Trp13 is the residue to notice first on this target, a large aromatic side chain on a helix. The target is an integrase from Bradyrhizobium, and the sequence shown may be one domain of it. Nearby helices add Arg16, Arg35, Glu42, Tyr43, Leu46, Arg49 and Trp53, while a loop supplies Ser5 to Tyr8. The site therefore mixes aromatic, greasy and mostly positively charged surface.

The binder is a nanobody, a single antibody domain that binds through three loops, CDR1 to CDR3. Every structure and every binding outcome here is computed, not measured. Residues are counted sequentially along each chain, not by an antibody scheme.

Target sequence: MNPKSKLYQPDHWRSRAEATRKKAEGLAYGKPRDRLLNVAIEYDKLARRAQEWQTRRSEDETWSEREL

Starting binder, the first parent sequence: EVQLQASGGGFVQPGGSLRLSCAASGYTSDVAAIGWFRQAPGKEREFVSAITGIPGGITYYADSVKGRFTISRDNSKNTVYLQMNSLRAEDTATYYCAPGDLETILVNGNEIDYWGQGTQVTVSS

The predicted pose of the binder on its target:
Amino acid sequence: MNPKSKLYQPDHWRSRAEATRKKAEGLAYGKPRDRLLNVAIEYDKLARRAQEWQTRRSEDETWSEREL
Amino acid sequence: EVQLQASGGGFVQPGGSLRLSCAASGYTSDVAAIGWFRQAPGKEREFVSAITGIPGGITYYADSVKGRFTISRDNSKNTVYLQMNSLRAEDTATYYCAPGDLETILVNGNEIDYWGQGTQVTVSS
């Protein structure tokens, strides 16, 4: 497994989002908690970007095999 | 271990522009995000901007710099840039860049234990 591929793995970012939400749940209501919840949303966006990249790469590999 | 070196600072008049560079030395690993921070004398280090490492890199800005600063990445050079426009006296600080997880950079920057040397930006008439 390529270490660089971790950034392009949706489950990596989903795990970060879950961990961040758990950390926020340990904080009292207020700005620190809200900032962590916003970071979790950003991790969800990264997971979607990584999923889109995997889908596009899989399509590119299929296209390349067809051209061979 | 990734080491980042900030450069490109200088003296500039209010309203002027500078471009800072954050170059990776020995960078070969998965860096989730790179953040810019700044510290003025007698003040705490504060977050300025960040960019993620995945394609289409998501960018983040402190409210005080939105619309004036632009972060970008040149993957061919392993370098992150901070274009600073419409500079003000309150932007005077030493600027640092650091790698980290997005949570650390955006919320827990005080947990970063390695900063390297920064680059001085001085905005004065």

In the starting model, the binder's Ala32 (CDR1) rests against Trp13. Ile54 and Ile58 (CDR2) cover Leu46, and Asp101 and Glu103 (CDR3) form salt bridges with Arg16.

## Mutant 1: Ile58Met and Asn108Arg

Do Ile58Met in CDR2 and Asn108Arg in CDR3, made together, raise binding?

Prediction: They don't; binding is flat, and the parent sequence stays as it is. Ile58 touches target Leu46, whereas Met58 reaches Lys45, Leu46 and Arg49. Asn108 has no lasting contact, and Arg108 sits close to Lys23, also positive. Ala32 loses Trp13. Perhaps the like charges offset the wider packing, but the pair cannot be separated.

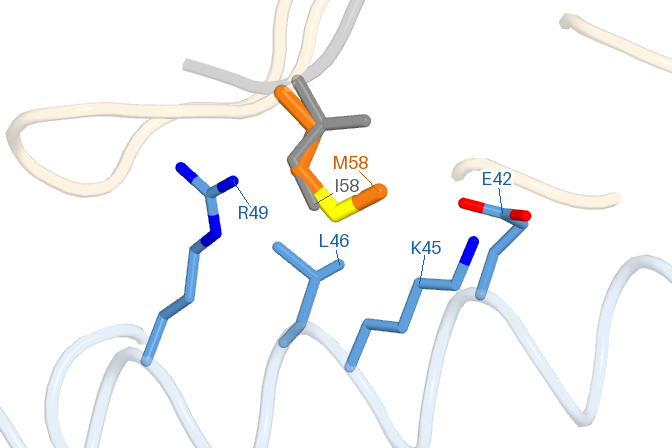
Ile58Met beside target residues Glu42, Lys45, Leu46 and Arg49, with the old side chain gray, the new one orange and the target's residues blue. Dashes in these pictures mark polar contacts in a single prediction; only those that persist from model to model count as bonds in the text.

## Mutant 2: Ile58Tyr

Does binding survive Ile58Tyr, at the same CDR2 position, intact?

Prediction: Yes, and it improves, so Tyr58 joins the parent sequence. Where Ile58 packs only on Leu46, Tyr58 covers Lys45, Leu46 and Arg49 and hydrogen-bonds to Arg49. The likely benefit is a side chain that is both broad and polar at its tip. In CDR3, Glu103 gains a hydrogen bond to Tyr43 but gives up its packing on Leu36.

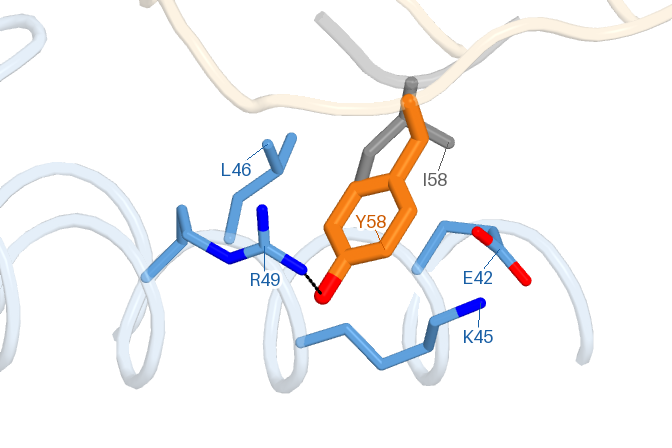
Ile58Tyr beside target residues Glu42, Lys45, Leu46 and Arg49.

## Mutant 3: Gly56Glu and Val107Lys

Do Gly56Glu in CDR2 and Val107Lys in CDR3 together give the target a stronger partner than the parent sequence?

Prediction: No, a much weaker one; neither edit is kept. In the parent sequence, Gly56 uses its backbone to hydrogen-bond to Arg49, and Val107 packs on Arg35 and Leu36. The mutant's placement is too uncertain to read new contacts. One plausible cause is Lys107 bringing positive charge towards Arg35, though Glu56 may be equally to blame.

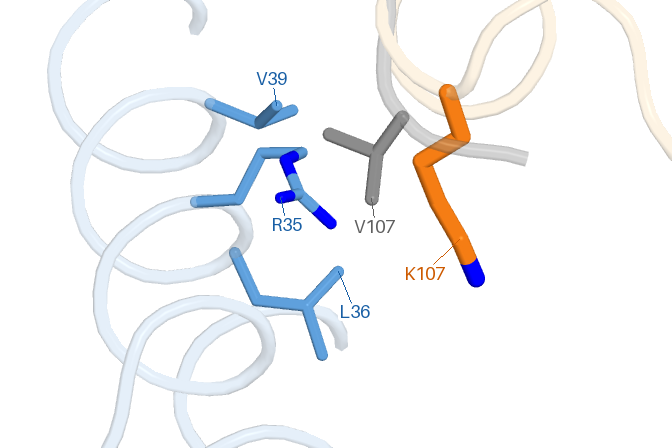
Val107Lys beside target residues Arg35, Leu36 and Val39.

## Mutant 4: Pro55Met and Tyr58Arg

Is binding lost with Pro55Met and Tyr58Arg, both in CDR2?

Prediction: Yes, binding declines, and the parent sequence keeps Pro55 and Tyr58. Pro55 lies against Tyr8, while Tyr58 packs on Lys45, Leu46 and Arg49 and hydrogen-bonds to Arg49. The model cannot settle where the replacements go. Arg58 would put positive charge beside Lys45 and Arg49, a likely source of repulsion, but the share owed to Met55 is unknown.

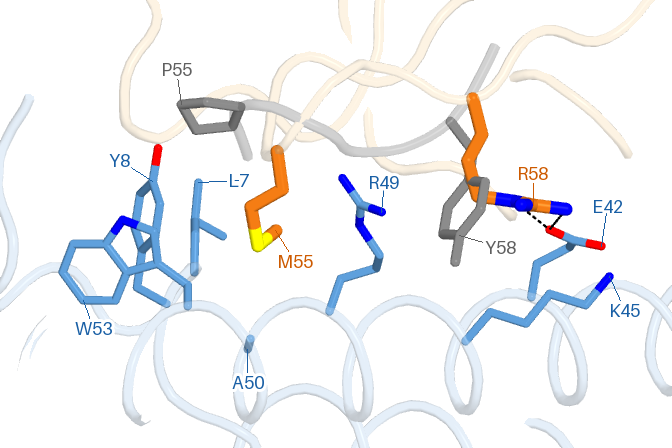
Pro55Met and Tyr58Arg near target residues Tyr8, Lys45, Arg49 and Trp53.

## Mutant 5: Asp101Trp

Would the Asp101Trp variant, changed in CDR3, be preferred over the parent sequence for engaging the target?

Prediction: Yes, it binds better, and Trp101 is carried forward. Asp101 makes a salt bridge with Arg16. Trp101 gives that up and instead packs on His12, Arg16 and Tyr43. A broad aromatic surface probably suits this cluster better than a small charged group. The gain comes even though Glu103 loses its backbone hydrogen bond to Tyr43.

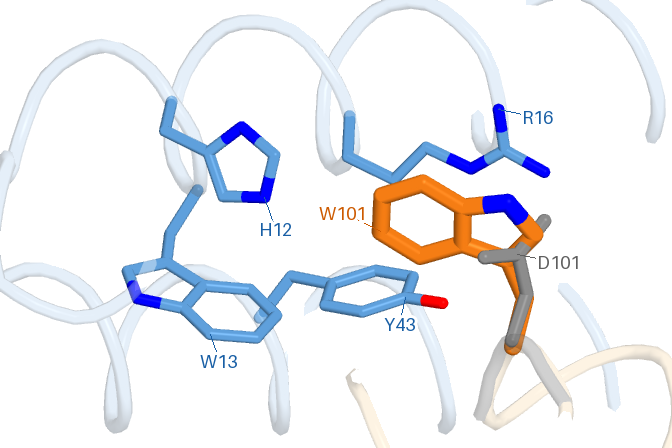
Asp101Trp beside target residues His12, Trp13, Arg16 and Tyr43.

## Mutant 6: Thr52Pro

If we swap in Thr52Pro, in CDR2, does the binder hold onto the target any differently?

Prediction: Yes, it loses much of its hold, and Thr52 stays. Thr52 packs on Leu46; Pro52 has no lasting contact, and the whole binder shifts. Ile54 picks up Leu7 and Leu46 but leaves Tyr8, and Tyr58 newly meets Glu42. Ser29's backbone hydrogen bond to Ser5 and Ala32's contact with Trp13 both vanish. With so much moving, the contacts single out no one cause.

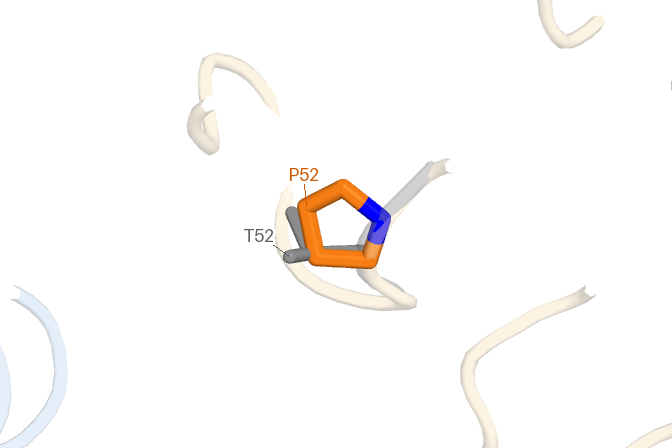
Thr52Pro, with the old binder laid onto the new pose and no target residue close enough to be drawn.

## Mutant 7: Asp30Asn

Does Asp30Asn, in CDR1, raise binding?

Prediction: It doesn't; binding is flat, and Asp30 stays in the parent sequence. Asp30 hydrogen-bonds to Ser5 in the target's loop, and Asn30 does the same. The two side chains are similar in size and both polar, so the negative charge itself appears to matter little here.

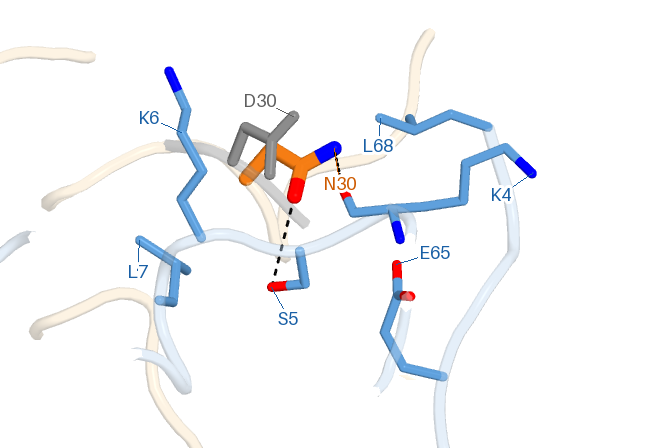
Asp30Asn beside target residues Lys4, Ser5, Lys6 and Leu7.

## Mutant 8: Ile54Tyr and Trp101Phe

Does binding survive Ile54Tyr in CDR2 and Trp101Phe in CDR3 intact?

Prediction: No, it weakens sharply, and both edits are dropped. Ile54 packs on Tyr8, Arg49 and Ala50; Tyr54 keeps Tyr8 but otherwise turns to Met1. Trp101 touches His12, Arg16 and Tyr43, while the smaller Phe101 keeps only Arg16. Gly56 also loses its backbone hydrogen bond to Arg49, though Pro55 gains packing there. Lost coverage at both positions is a reasonable explanation, with no way to divide it.

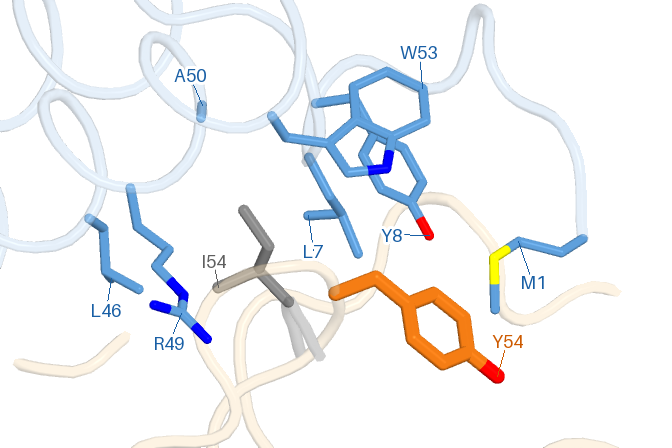
Ile54Tyr near target residues Met1, Tyr8, Arg49 and Ala50.

## Mutant 9: Pro55Gly

Does Pro55Gly, in CDR2, give the target a stronger partner than the parent sequence?

Prediction: No, a weaker one, so Pro55 remains. Pro55 packs on Tyr8, whereas Gly55 makes only faint contact with Tyr8 and Arg49. Glycine has no side chain to offer, and the lost greasy surface against an aromatic ring probably accounts for the decline.

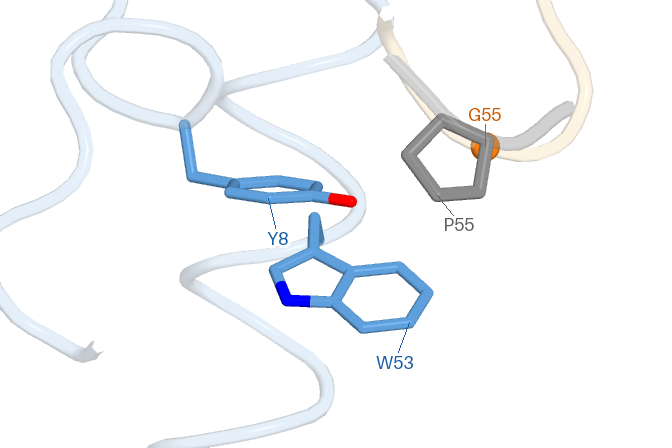
Pro55Gly beside target residues Tyr8 and Trp53.

## Mutant 10: Ser29Leu and Ala32Met

Is binding lost with Ser29Leu and Ala32Met, both in CDR1?

Prediction: Yes, binding declines steeply, and the parent sequence is unchanged. Ser29's backbone hydrogen bond to Ser5 disappears, and Leu29 finds no lasting contact. Met32 actually touches more than Ala32 does, adding His12 and Tyr43 to Trp13, and Pro55 gains Met1. The missing hydrogen bond may contribute, but the contacts don't fully explain so large a drop.

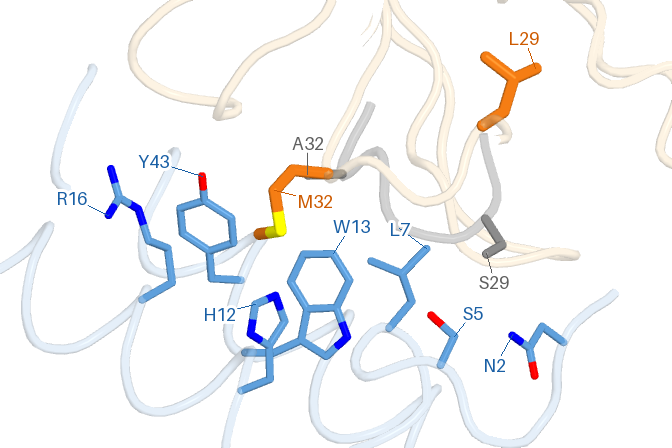
Ser29Leu and Ala32Met near target residues Ser5, His12, Trp13 and Tyr43.

## Mutant 11: Tyr58Phe and Leu102Asp

Would a variant with Tyr58Phe in CDR2 and Leu102Asp in CDR3 be preferred over the parent sequence for engaging the target?

Prediction: No, the parent sequence binds far better and is retained. Tyr58 packs on Lys45 and Leu46 and hydrogen-bonds to Arg49; Leu102 packs on Tyr43 and hydrogen-bonds to it through its backbone. The mutant has no reliable placement. Phe58 lacks the polar hydroxyl, and Asp102 swaps a greasy side chain for a charged one, so either could plausibly hurt.

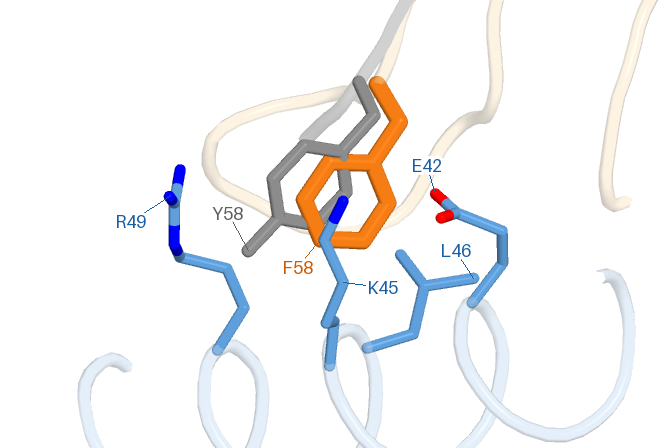
Tyr58Phe, laid onto the earlier design's pose, near target residues Glu42, Lys45, Leu46 and Arg49.

## Mutant 12: Leu102Ile

If we swap in Leu102Ile, in CDR3, does the binder hold onto the target any differently?

Prediction: Yes, it loses much of its hold, and Leu102 stays. Leu102 meets Tyr43 through both side-chain packing and a backbone hydrogen bond, but the model gives no dependable position for Ile102. Both residues are greasy and equal in size, so the difference may lie in their shape. The contacts cannot confirm that.

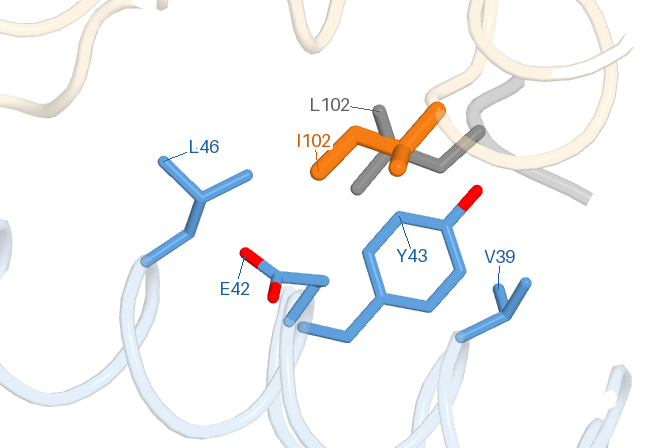
Leu102Ile beside target residues Val39, Glu42, Tyr43 and Leu46.

## Mutant 13: Asn108Thr

Does Asn108Thr, near the end of CDR3, raise binding?

Prediction: It doesn't; binding is flat, and Asn108 stays. Asn108 only grazes Lys23 and Leu36, and Thr108 has no lasting contact. Elsewhere Pro55 gains Met1, while Ser29 loses its backbone hydrogen bond to Ser5. A position with so little contact to begin with probably has little to lose.

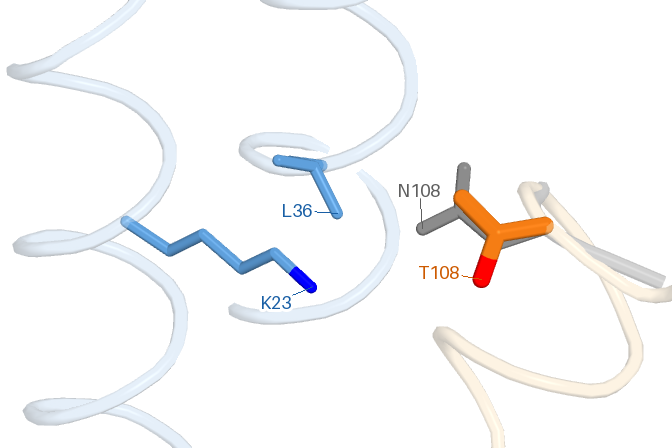
Asn108Thr beside target residues Lys23 and Leu36.

## Mutant 14: Tyr58Trp

Does binding survive Tyr58Trp, in CDR2, intact?

Prediction: No, it weakens, and Tyr58 is kept. Trp58 still packs on Lys45 and Leu46, as Tyr58 does, but the hydrogen bond to Arg49 is gone. Since the aromatic packing remains, that lost polar contact is the likeliest reason. Val107 also loses its contact with Leu36.

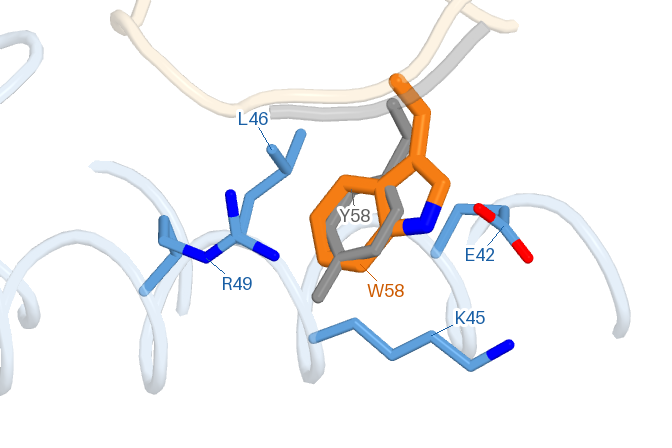
Tyr58Trp beside target residues Glu42, Lys45, Leu46 and Arg49.

## Mutant 15: Gly53Gln and Val107Trp

Do Gly53Gln in CDR2 and Val107Trp in CDR3 together give the target a stronger partner than the parent sequence?

Prediction: Yes, a much stronger partner, and both edits are carried forward. Gly53 barely meets Leu7, while Gln53 packs on it. Val107 touches Arg35 and Leu36; Trp107 concentrates on Arg35. Asp30 gains a backbone hydrogen bond to His12, Trp101 reaches Trp13, and Leu102 reaches Glu42, while Ser29 loses its bond to Ser5. Larger side chains may supply useful surface, but the credit belongs to the pair.

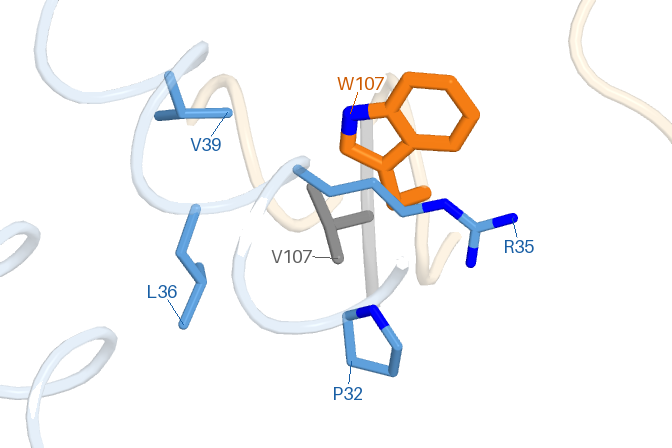
Val107Trp beside target residues Pro32, Arg35, Leu36 and Val39.

## Mutant 16: Ile54Ala and Pro55Ala

Is binding lost with Ile54Ala and Pro55Ala, neighbors in CDR2?

Prediction: Yes, binding declines severely, and the parent sequence keeps both residues. Ile54 packs on Tyr8, Arg49, Ala50 and Trp53. Pro55 packs on Tyr8 and Trp53, and its backbone hydrogen-bonds to Trp53. No trustworthy placement emerges for the mutant. Two small alanines leave less greasy surface for the target's aromatic rings, a likely cause that the two edits share.

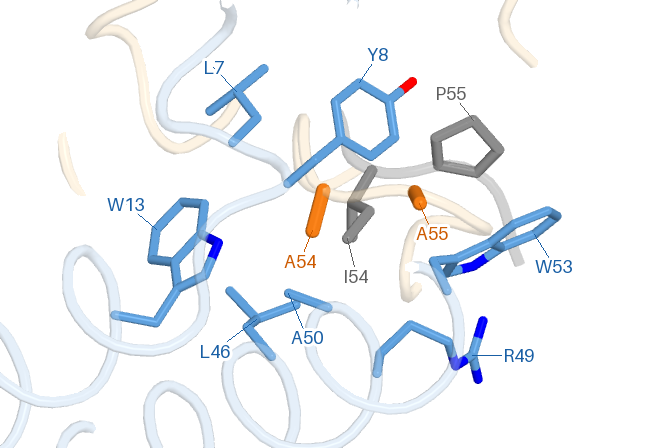
Ile54Ala and Pro55Ala near target residues Tyr8, Arg49, Ala50 and Trp53.

## Mutant 17: Asp30Ile

Would the Asp30Ile variant, changed in CDR1, be preferred over the parent sequence for engaging the target?

Prediction: No, the parent sequence binds far better, so Asp30 stays. Asp30 packs on Lys6 and hydrogen-bonds to His12 through its backbone. Ile30 loses both and packs on Pro3, Lys4 and Leu7 instead. A greasy side chain is probably a poor substitute for a polar one in this lysine-rich stretch.

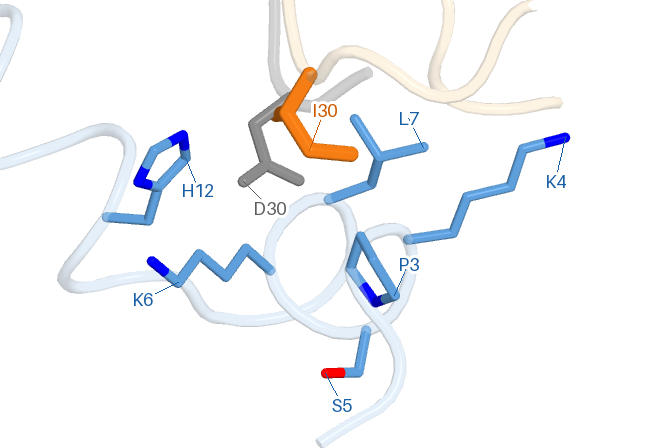
Asp30Ile beside target residues Pro3, Lys4, Lys6, Leu7 and His12.

## Mutant 18: Leu102Gly

If we swap in Leu102Gly, in CDR3, does the binder hold onto the target any differently?

Prediction: Yes, it loses most of its hold, and Leu102 stays. Leu102 packs on Glu42 and Tyr43 and adds a backbone hydrogen bond to Tyr43. Gly102 has no side chain to fill that space, which probably matters, and the model cannot place the mutant with certainty.

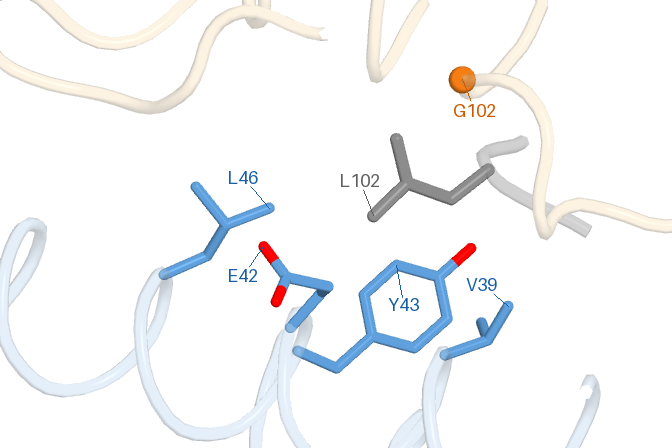
Leu102Gly, laid onto the earlier design's pose, near target residues Val39, Glu42, Tyr43 and Leu46.

## What this target wants from a binder

The best design overall is the parent sequence that emerges from mutant 15. It carries Gln53, Tyr58, Trp101 and Trp107, and its predicted binding is far better than the starting binder's.

Final binder sequence: EVQLQASGGGFVQPGGSLRLSCAASGYTSDVAAIGWFRQAPGKEREFVSAITQIPGGYTYYADSVKGRFTISRDNSKNTVYLQMNSLRAEDTATYYCAPGWLETILWNGNEIDYWGQGTQVTVSS

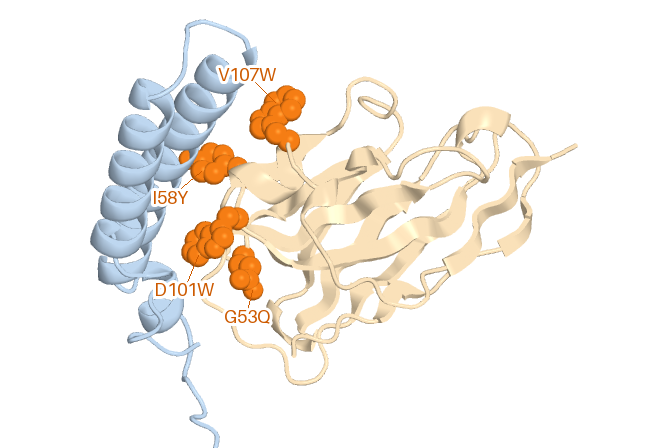
The whole final complex, with the target pale blue, the binder pale orange and the side chains that differ from the start shown as orange spheres.

In CDR2, the predictions favor tyrosine at 58, which combines packing on Lys45 and Leu46 with a hydrogen bond to Arg49. Tryptophan keeps the packing but not the bond, and fares worse. Pro55 earns its place against Tyr8 and Trp53, since glycine alone weakens the model. Ile54 appears useful beside it, though its replacements were only tried alongside other edits. Thr52 should not become proline.

In CDR3, the predictions favor a broad aromatic at 101, over His12, Trp13, Arg16 and Tyr43, and specifically leucine at 102, against Glu42 and Tyr43. Even isoleucine fails there. Glu103 offers Arg16 a salt bridge, but no edit tests it. Trp107 over Arg35 looks promising together with Gln53, without proof that either suffices alone. Position 108 seems tolerant and offers little to gain.

In CDR1, position 30 favors a polar side chain: asparagine matches aspartate, while isoleucine is much worse.

The things to avoid are extra positive charge near Lys45, Arg49 or Arg35, a caution drawn from paired edits, and the loss of greasy surface facing the target's aromatic rings. More contacts alone are no guarantee, as Met32 shows in its pairing with Leu29. Whether any of these designs truly binds remains unknown.